# Fitting a minibinder to a GNAT acetyltransferase

How can a small helical protein satisfy a site that mixes nonpolar side chains, charged groups and exposed backbone? Burying nonpolar surface is usually favorable, but a polar group taken out of water needs a new partner. Here the site belongs to a GNAT family acetyltransferase from Eubacteriales, and the binder has 66 residues.

Target sequence: MKLIEFNLDRDYDVIKNWVTDERTHAMWCANYFQYPPEKEDFANVLAAKKAQYGDTAYIAALDDDKPVGFFCYSKDDETNRGMLKSVVVDPEYRGKGVAGEMLRLIAKHSFEKTGAKSLWLCVFPENERAKRCYFKAGFKESGTTENAFIYKDESWSRCNMVLKNEYYTRVQ

Starting binder: MSEGERKKLYMSLYQRIADVLRALVGKPYSVEKIARYFAEKDGADLDFVRNIVETAAETLANITQG

Co-folded model of the target and the binder:
Amino acid sequence: MKLIEFNLDRDYDVIKNWVTDERTHAMWCANYFQYPPEKEDFANVLAAKKAQYGDTAYIAALDDDKPVGFFCYSKDDETNRGMLKSVVVDPEYRGKGVAGEMLRLIAKHSFEKTGAKSLWLCVFPENERAKRCYFKAGFKESGTTENAFIYKDESWSRCNMVLKNEYYTRVQ
Amino acid sequence: MSEGERKKLYMSLYQRIADVLRALVGKPYSVEKIARYFAEKDGADLDFVRNIVETAAETLANITQG
């Protein structure tokens, strides 16, 4: 498995169907990307995320270049935090260790390539599978904000999770 | 204001503020200006509305799914 930068013309038609319904789409990106998904909106939003936050979009690919994961990453130079966002795995590869291997490569990129002191993410606690995957990868909870997102008539909390570089280095 | 009325107001303000924030993706904006606009429009407490703007902006910026 390797990480490569996302390319719209190469990758969009592969990943566009990985998020299959409106509620799952909201859990994935807080509707930052348009629902229903559209290619030009996706490209415009990625450009805006890069301009606003420094986010770069990536594909996780198998050794035969098959895309199996997508995420956005940036490093905040003021705090030395790596920021992991919009993580999704191909549904056909869920439960096969792909998420765990992808998170290991992301942590390596964050700590070794970008020099981050810690890697951060936000997850909705209602996404039990994602929380379990992050715990298994060594992330720890670092705070919860109640009423952090409104989906129709539902109110969701937002959970911060952190993986520290010193901890990652000690257990690898 | 009852807890139920406060929750209804929060949910209504959140959704409208989030729509504005999504429309401003990649564009500069002021949390304070947005908060004042909705606080005046709805007759709501400015600190209450500012907290909604900040919370919605942070969720919009940072959410991750595995």

Every structure and binding effect described here is computed, not measured. Each step mutates the reference, meaning the best binder so far, and mutations carry forward only when they improve on it.

## Helix 1 and the tail

Problem: Binder Tyr10 hydrogen-bonds to the backbone of target Asn147, while Met11 rests against target Ile150 and Asp153. What does Tyr10Pro/Met11Lys do?

Solution: It gives a far poorer predicted binder, with no reliable placement on the target. Proline may disrupt helix 1, though its effect cannot be separated from lysine's.

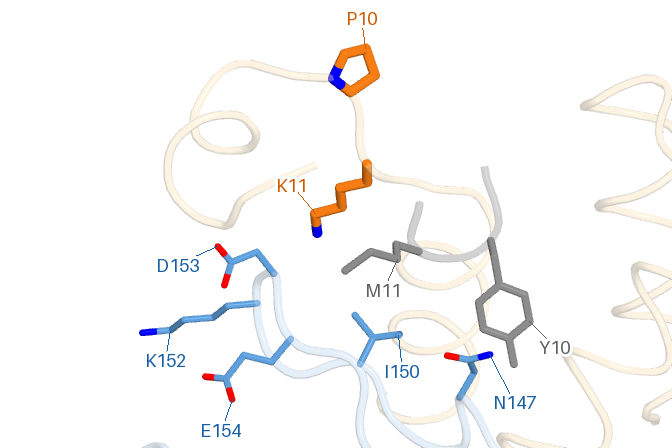
Tyr10Pro/Met11Lys laid onto the earlier pose, with old side chains gray, new ones orange and target residues, including Asn147, Ile150 and Asp153, blue. In every panel, a dashed line is a polar contact in that particular model; a bond that most other predictions lack is treated as absent in the text.

Problem: Tyr10Arg/Gln65Ala replaces the same tyrosine and a tail glutamine lying against target Trp28. How does it fare?

Solution: Predicted binding is about the same. Arg10 keeps the bond to target Asn147, and Ala65 still reaches the tryptophan, suggesting that neither original side chain is essential.

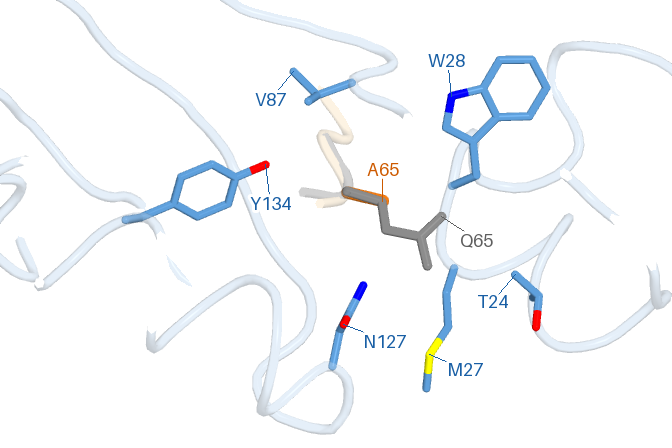
Gln65Ala beside target Trp28, Val87 and Tyr134.

Problem: Binder Arg22 touches target Asn31, and the backbone of binder Gly66 hydrogen-bonds to target Tyr134. What follows from Arg22Lys/Gly66Pro?

Solution: The variant is a poorer predicted binder. Lys22 only grazes the asparagine. Pro66 meets target Ala130, Cys133 and Tyr134, but the tail's hydrogen bonds rearrange, so proline's rigidity may offset its packing.

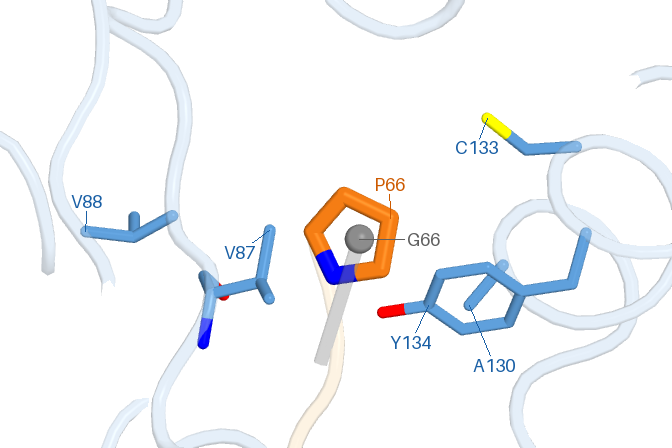
Gly66Pro beside target Ala130, Cys133 and Tyr134.

Problem: Binder Tyr14 lies across target Ala148, Phe149 and Ile150, hydrogen-bonding to the alanine's backbone. The binder's Gly26 backbone bonds to target Gln52. What about Tyr14Ile/Gly26Gln?

Solution: A far poorer predicted binder results, and its position is uncertain. Isoleucine lacks tyrosine's reach and hydroxyl, and the loop may also need glycine's flexibility.

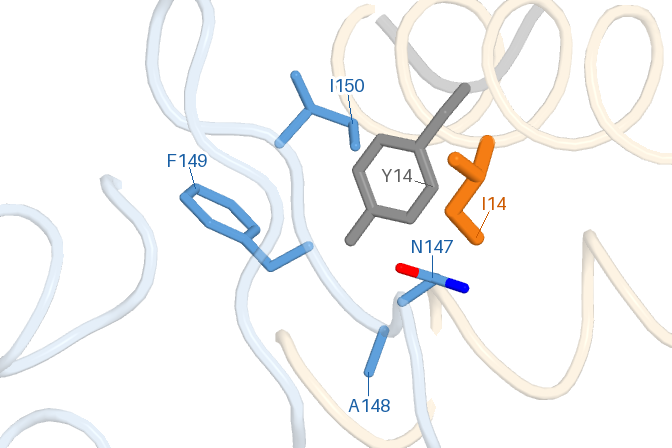
Tyr14Ile beside target Ala148, Phe149 and Ile150.

## Helix 3 and its neighbours

Problem: Binder Thr55 touches target Ala148, while Thr64 nestles among target Leu84, Lys85, Val87 and Leu121. Does Thr55Ile/Thr64Ser matter?

Solution: Predicted binding hardly moves. Ile55 adds contact with target Thr145, while Ser64 retains hydrogen bonding but loses most of threonine's packing. The effects may cancel, or both may be small.

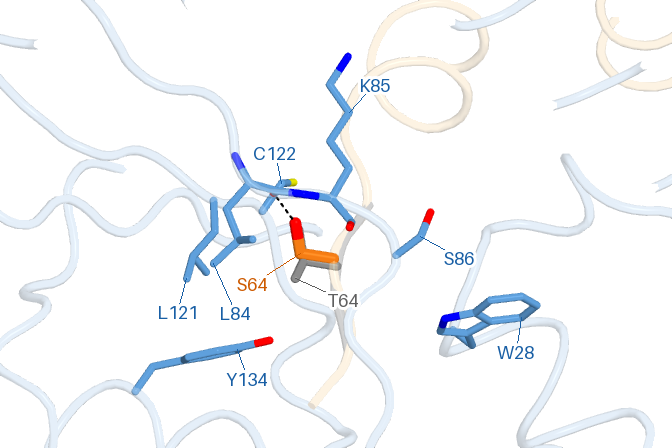
Thr64Ser among target Leu84, Lys85, Leu121 and Cys122.

Problem: Binder Gln15 contacts target Ile150 and the Lys152 backbone, and binder Leu60 leans on target Tyr32. What comes of Gln15Arg/Leu60Met?

Solution: This is a better predicted binder and becomes the reference. Arg15 keeps glutamine's contacts and adds a salt bridge to target Asp153, while Met60 stays against the tyrosine. Binder Arg22 also gains a salt bridge, to target Asp41. Better charge matching plausibly helps, but neither mutation is tested alone.

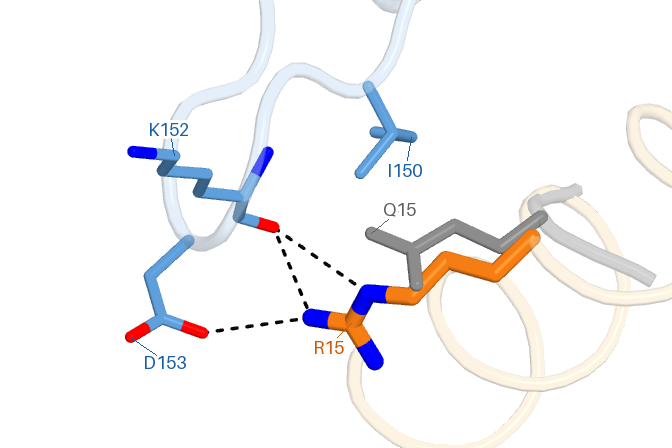
Gln15Arg beside target Ile150, Lys152 and Asp153.

Problem: Binder Thr59 sits among target Phe124, Ala148, Phe149 and Arg158, whereas Gln65 now only skims target Trp28 and its surroundings. How does Thr59Glu/Gln65Asn compare?

Solution: It is a far poorer predicted binder. Asn65 meets the tryptophan, and Glu59 forms a salt bridge with target Arg158 but loses the phenylalanines and a hydrogen bond to target Ala148. Binder Arg15 loses its bridge too. A charge probably suits threonine's partly aromatic niche badly.

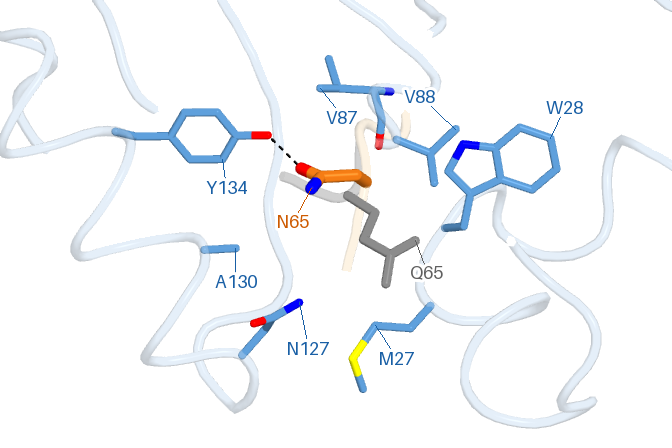
Gln65Asn beside target Met27, Trp28 and Tyr134.

Problem: Binder Ala61 touches target Tyr53 and bonds through its backbone to target Lys85, while Asn62 brushes target Cys122. What happens with Ala61Lys/Asn62Leu?

Solution: The pair makes a far poorer predicted binder. Leu62 settles against the cysteine, but the bond to target Lys85 disappears, perhaps because the two lysines repel.

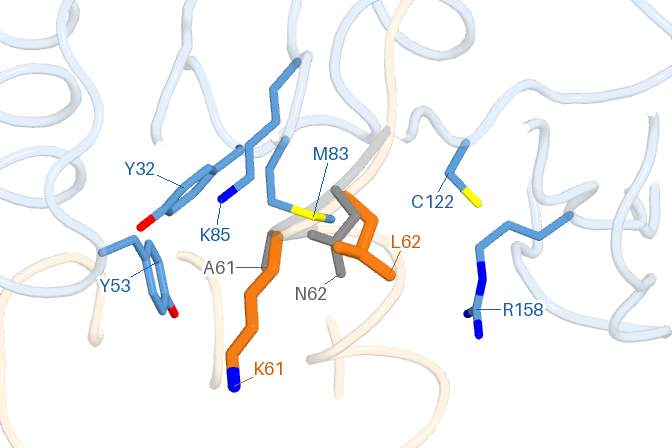
Ala61Lys/Asn62Leu near target Tyr53, Lys85 and Cys122.

Problem: Binder Val25 contacts target Tyr32 and Val45, and Glu58 forms a salt bridge with target Arg158. Where does Val25Ile/Glu58Thr lead?

Solution: Predicted binding stays level. Ile25 keeps valine's partners and Thr58 rests against the arginine, so this bridge seems dispensable.

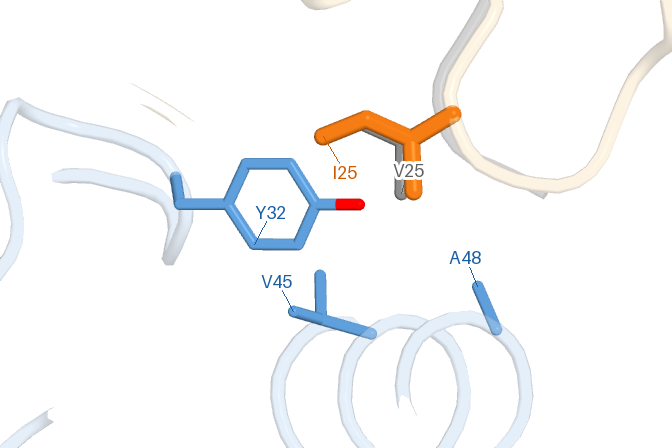
Val25Ile beside target Tyr32, Val45 and Ala48.

Problem: Binder Arg15 and Glu58 pair with target Asp153 and Arg158, respectively. What does Arg15Tyr/Glu58Lys bring?

Solution: This step yields a far poorer predicted binder. Tyr15 finds no lasting contact, and Lys58 scarcely reaches the target arginine. Lost helix 1 contacts and like-charge repulsion could both contribute.

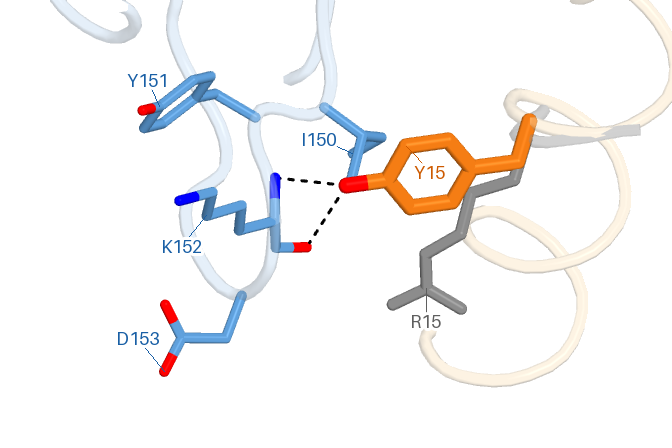
Arg15Tyr near target Ile150, Lys152 and Asp153.

Problem: Arg15Lys/Asn62Asp changes the same bridging arginine and the asparagine lightly touching target Cys122. What should we expect?

Solution: The variant roughly matches the reference in predicted binding. Lys15 holds target Ile150 and Lys152 without the salt bridge, and Asp62 remains peripheral. Positive charge and reach may matter more than that particular bridge.

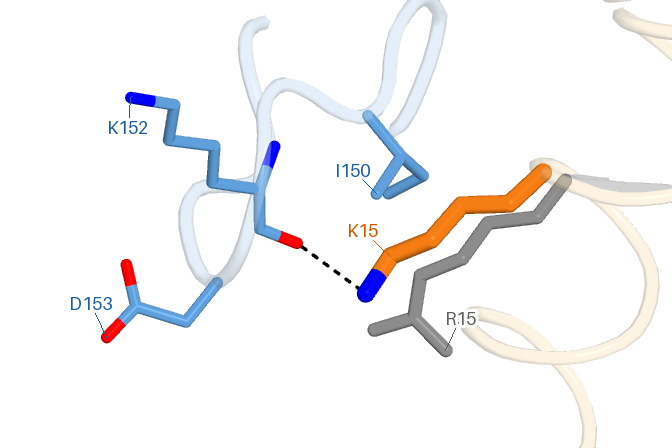
Arg15Lys beside target Ile150, Lys152 and Asp153.

## The pocket around the tail

Problem: Binder Gln65 and Gly66 both make only glancing contact around target Val87 and Asn127. What is the effect of Gln65Phe/Gly66Leu?

Solution: We get a better predicted binder, which becomes the reference. Phe65 lies against target Thr24, Met27, Trp28, Val88 and Asn127, and Leu66 against target Ala99, Ala130, Cys133 and Tyr134. Both make backbone hydrogen bonds with target Val87. Together they probably bury nonpolar surface while keeping the tail's polar backbone satisfied.

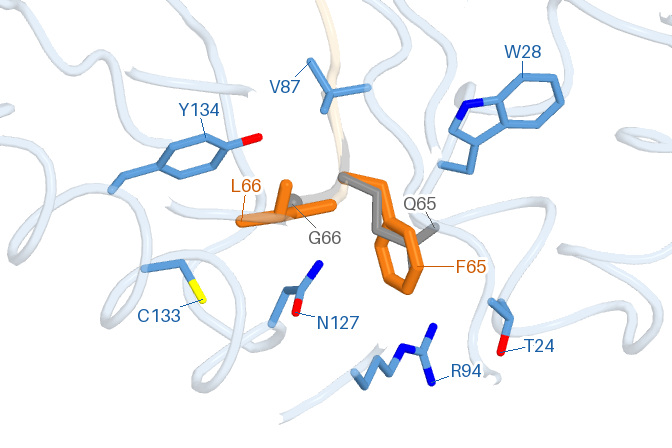
Gln65Phe/Gly66Leu among target Trp28, Val87, Cys133 and Tyr134.

Problem: Binder Thr64 now contacts target Lys85, Val87, Leu121 and Tyr134, with Phe65 against target Trp28. How does Thr64Ser/Phe65Gln perform?

Solution: It is a poorer predicted binder. Ser64 packs only against the lysine, and Gln65 makes hydrogen bonds but packs less widely than the ring. Serine's earlier tolerance points toward the lost phenylalanine, although the background differs.

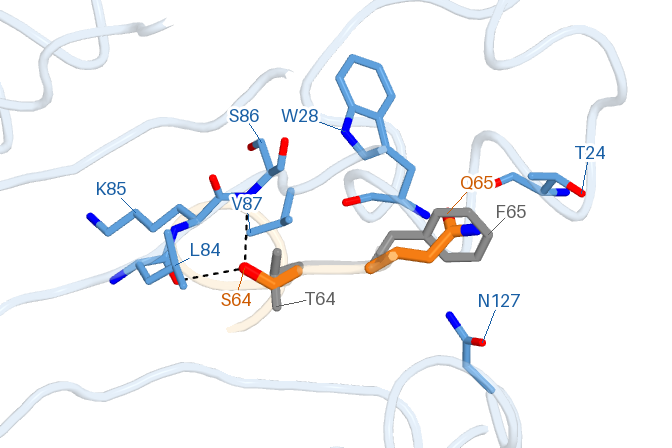
Thr64Ser/Phe65Gln near target Thr24, Trp28, Lys85 and Val87.

Problem: Binder Ile63 fits among target Cys29, Ala30, Cys122, Val123 and Phe124. What if it changes along with that same ring, in Ile63Met/Phe65Arg?

Solution: The result is a poorer predicted binder. Met63 keeps isoleucine's partners and adds target Arg158, but Arg65 gives up packing against target Val88 and Asn127. Placing a charge in largely nonpolar surroundings may be the cost.

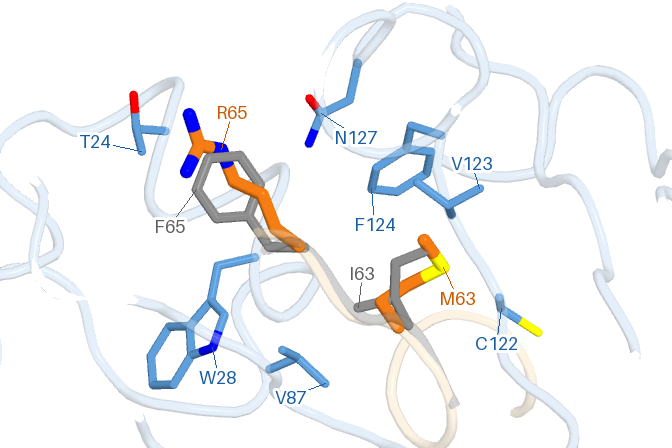
Ile63Met/Phe65Arg among target Trp28, Cys122 and Phe124.

Problem: Binder Thr64 hydrogen-bonds to the target backbone at Ser86 and Val87, and binder Leu66 reaches target Cys133. What does Thr64Lys/Leu66Val change?

Solution: It produces a poorer predicted binder. Neither new residue holds a stable contact. Lysine is probably too long for threonine's space, and valine may be too short for leucine's.

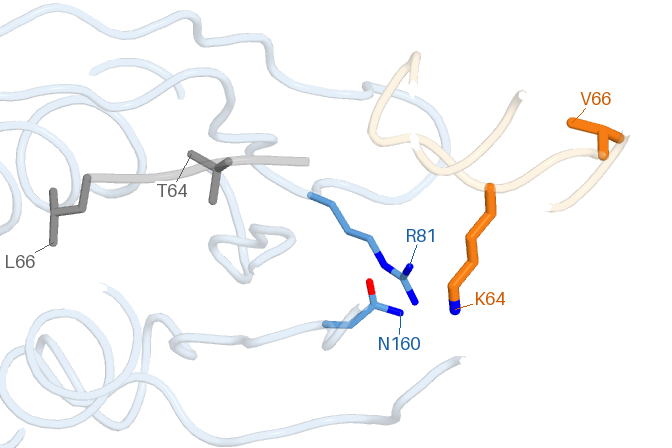
Thr64Lys/Leu66Val with the old binder laid onto the new pose, showing target Arg81 and Asn160.

## The helical face

Problem: Binder Tyr14 spans target Ala148 to Ile150, and Met60 touches target Tyr32. How does Tyr14Lys/Met60Arg turn out?

Solution: This variant is a far poorer predicted binder. Arg60 still meets the target tyrosine. Lys14 bonds to the backbone of target Asn147 but leaves target Ala148 and Phe149, suggesting that a flexible chain replaces the broad ring badly, though arginine may share the cost.

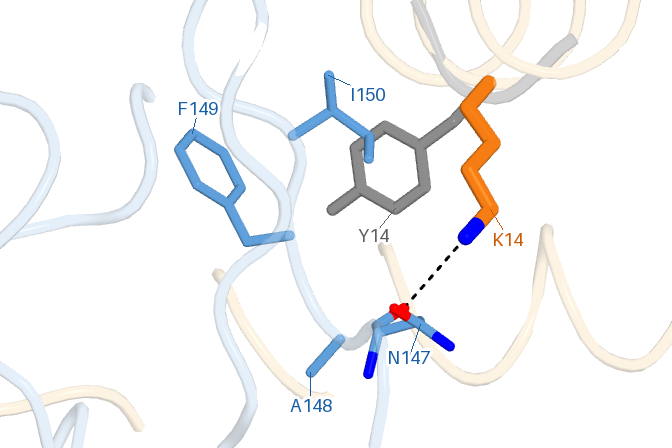
Tyr14Lys beside target Asn147, Ala148, Phe149 and Ile150.

Problem: Binder Arg15 bridges to target Asp153, and Thr55 rests on target Ala148. What results from Arg15Tyr/Thr55Tyr?

Solution: A far poorer predicted binder emerges. Tyr15 keeps arginine's other contacts without the bridge, Tyr55 shifts to target Thr145, and binder Tyr14 loses its hold on target Ala148. The added bulk may nudge the helices out of place.

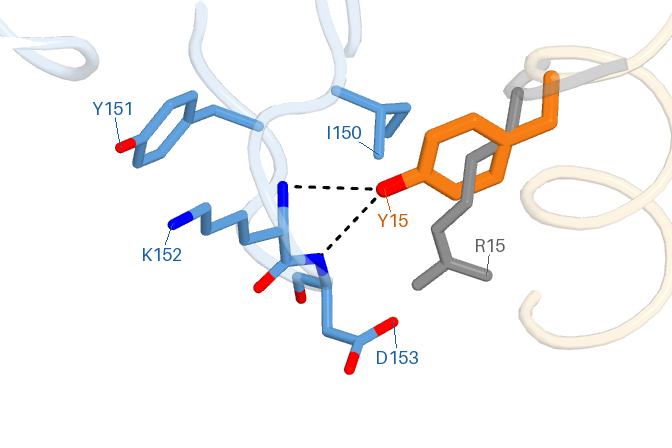
Arg15Tyr beside target Ile150, Lys152 and Asp153.

## The whole interface

The best design carries Gln15Arg/Leu60Met/Gln65Phe/Gly66Leu. It is a far better predicted binder than the start, with a confidently modelled interface.

Final binder: MSEGERKKLYMSLYRRIADVLRALVGKPYSVEKIARYFAEKDGADLDFVRNIVETAAETMANITFL

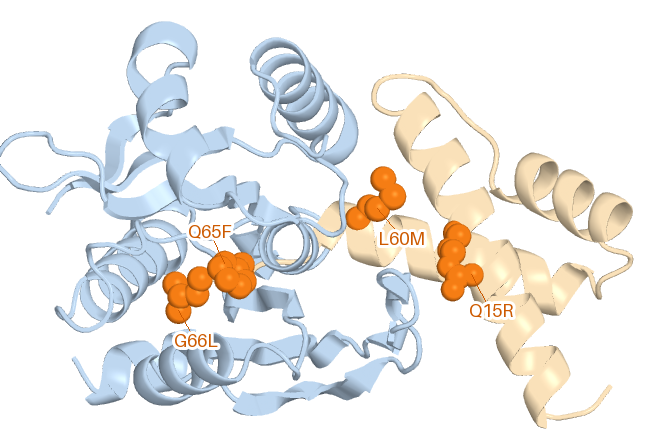
The final complex, with the target pale blue, the binder pale orange and side chains that differ from the start as orange spheres.

What does this target want? Because mutations come in pairs, single-position preferences remain inferences. In the binder's tail, the predictions favor nonpolar Ile63, a small hydroxyl side chain at 64, aromatic Phe65 and aliphatic Leu66, on a backbone that hydrogen-bonds to target Ser86, Val87 and Cys122.

Along the binder's helices, they favor Tyr14 and compact Thr59 against target Ala148 and Phe149, a long positive side chain at 15, Arg22 near target Asp41, and a nonpolar residue at 60. Binder positions 10, 25, 55 and 58 tolerate some change.

They disfavor proline in helix 1 or at the tail's tip, tyrosine at 15, charge at 59, 64 or 65, and lysine facing target Lys85 or Arg158.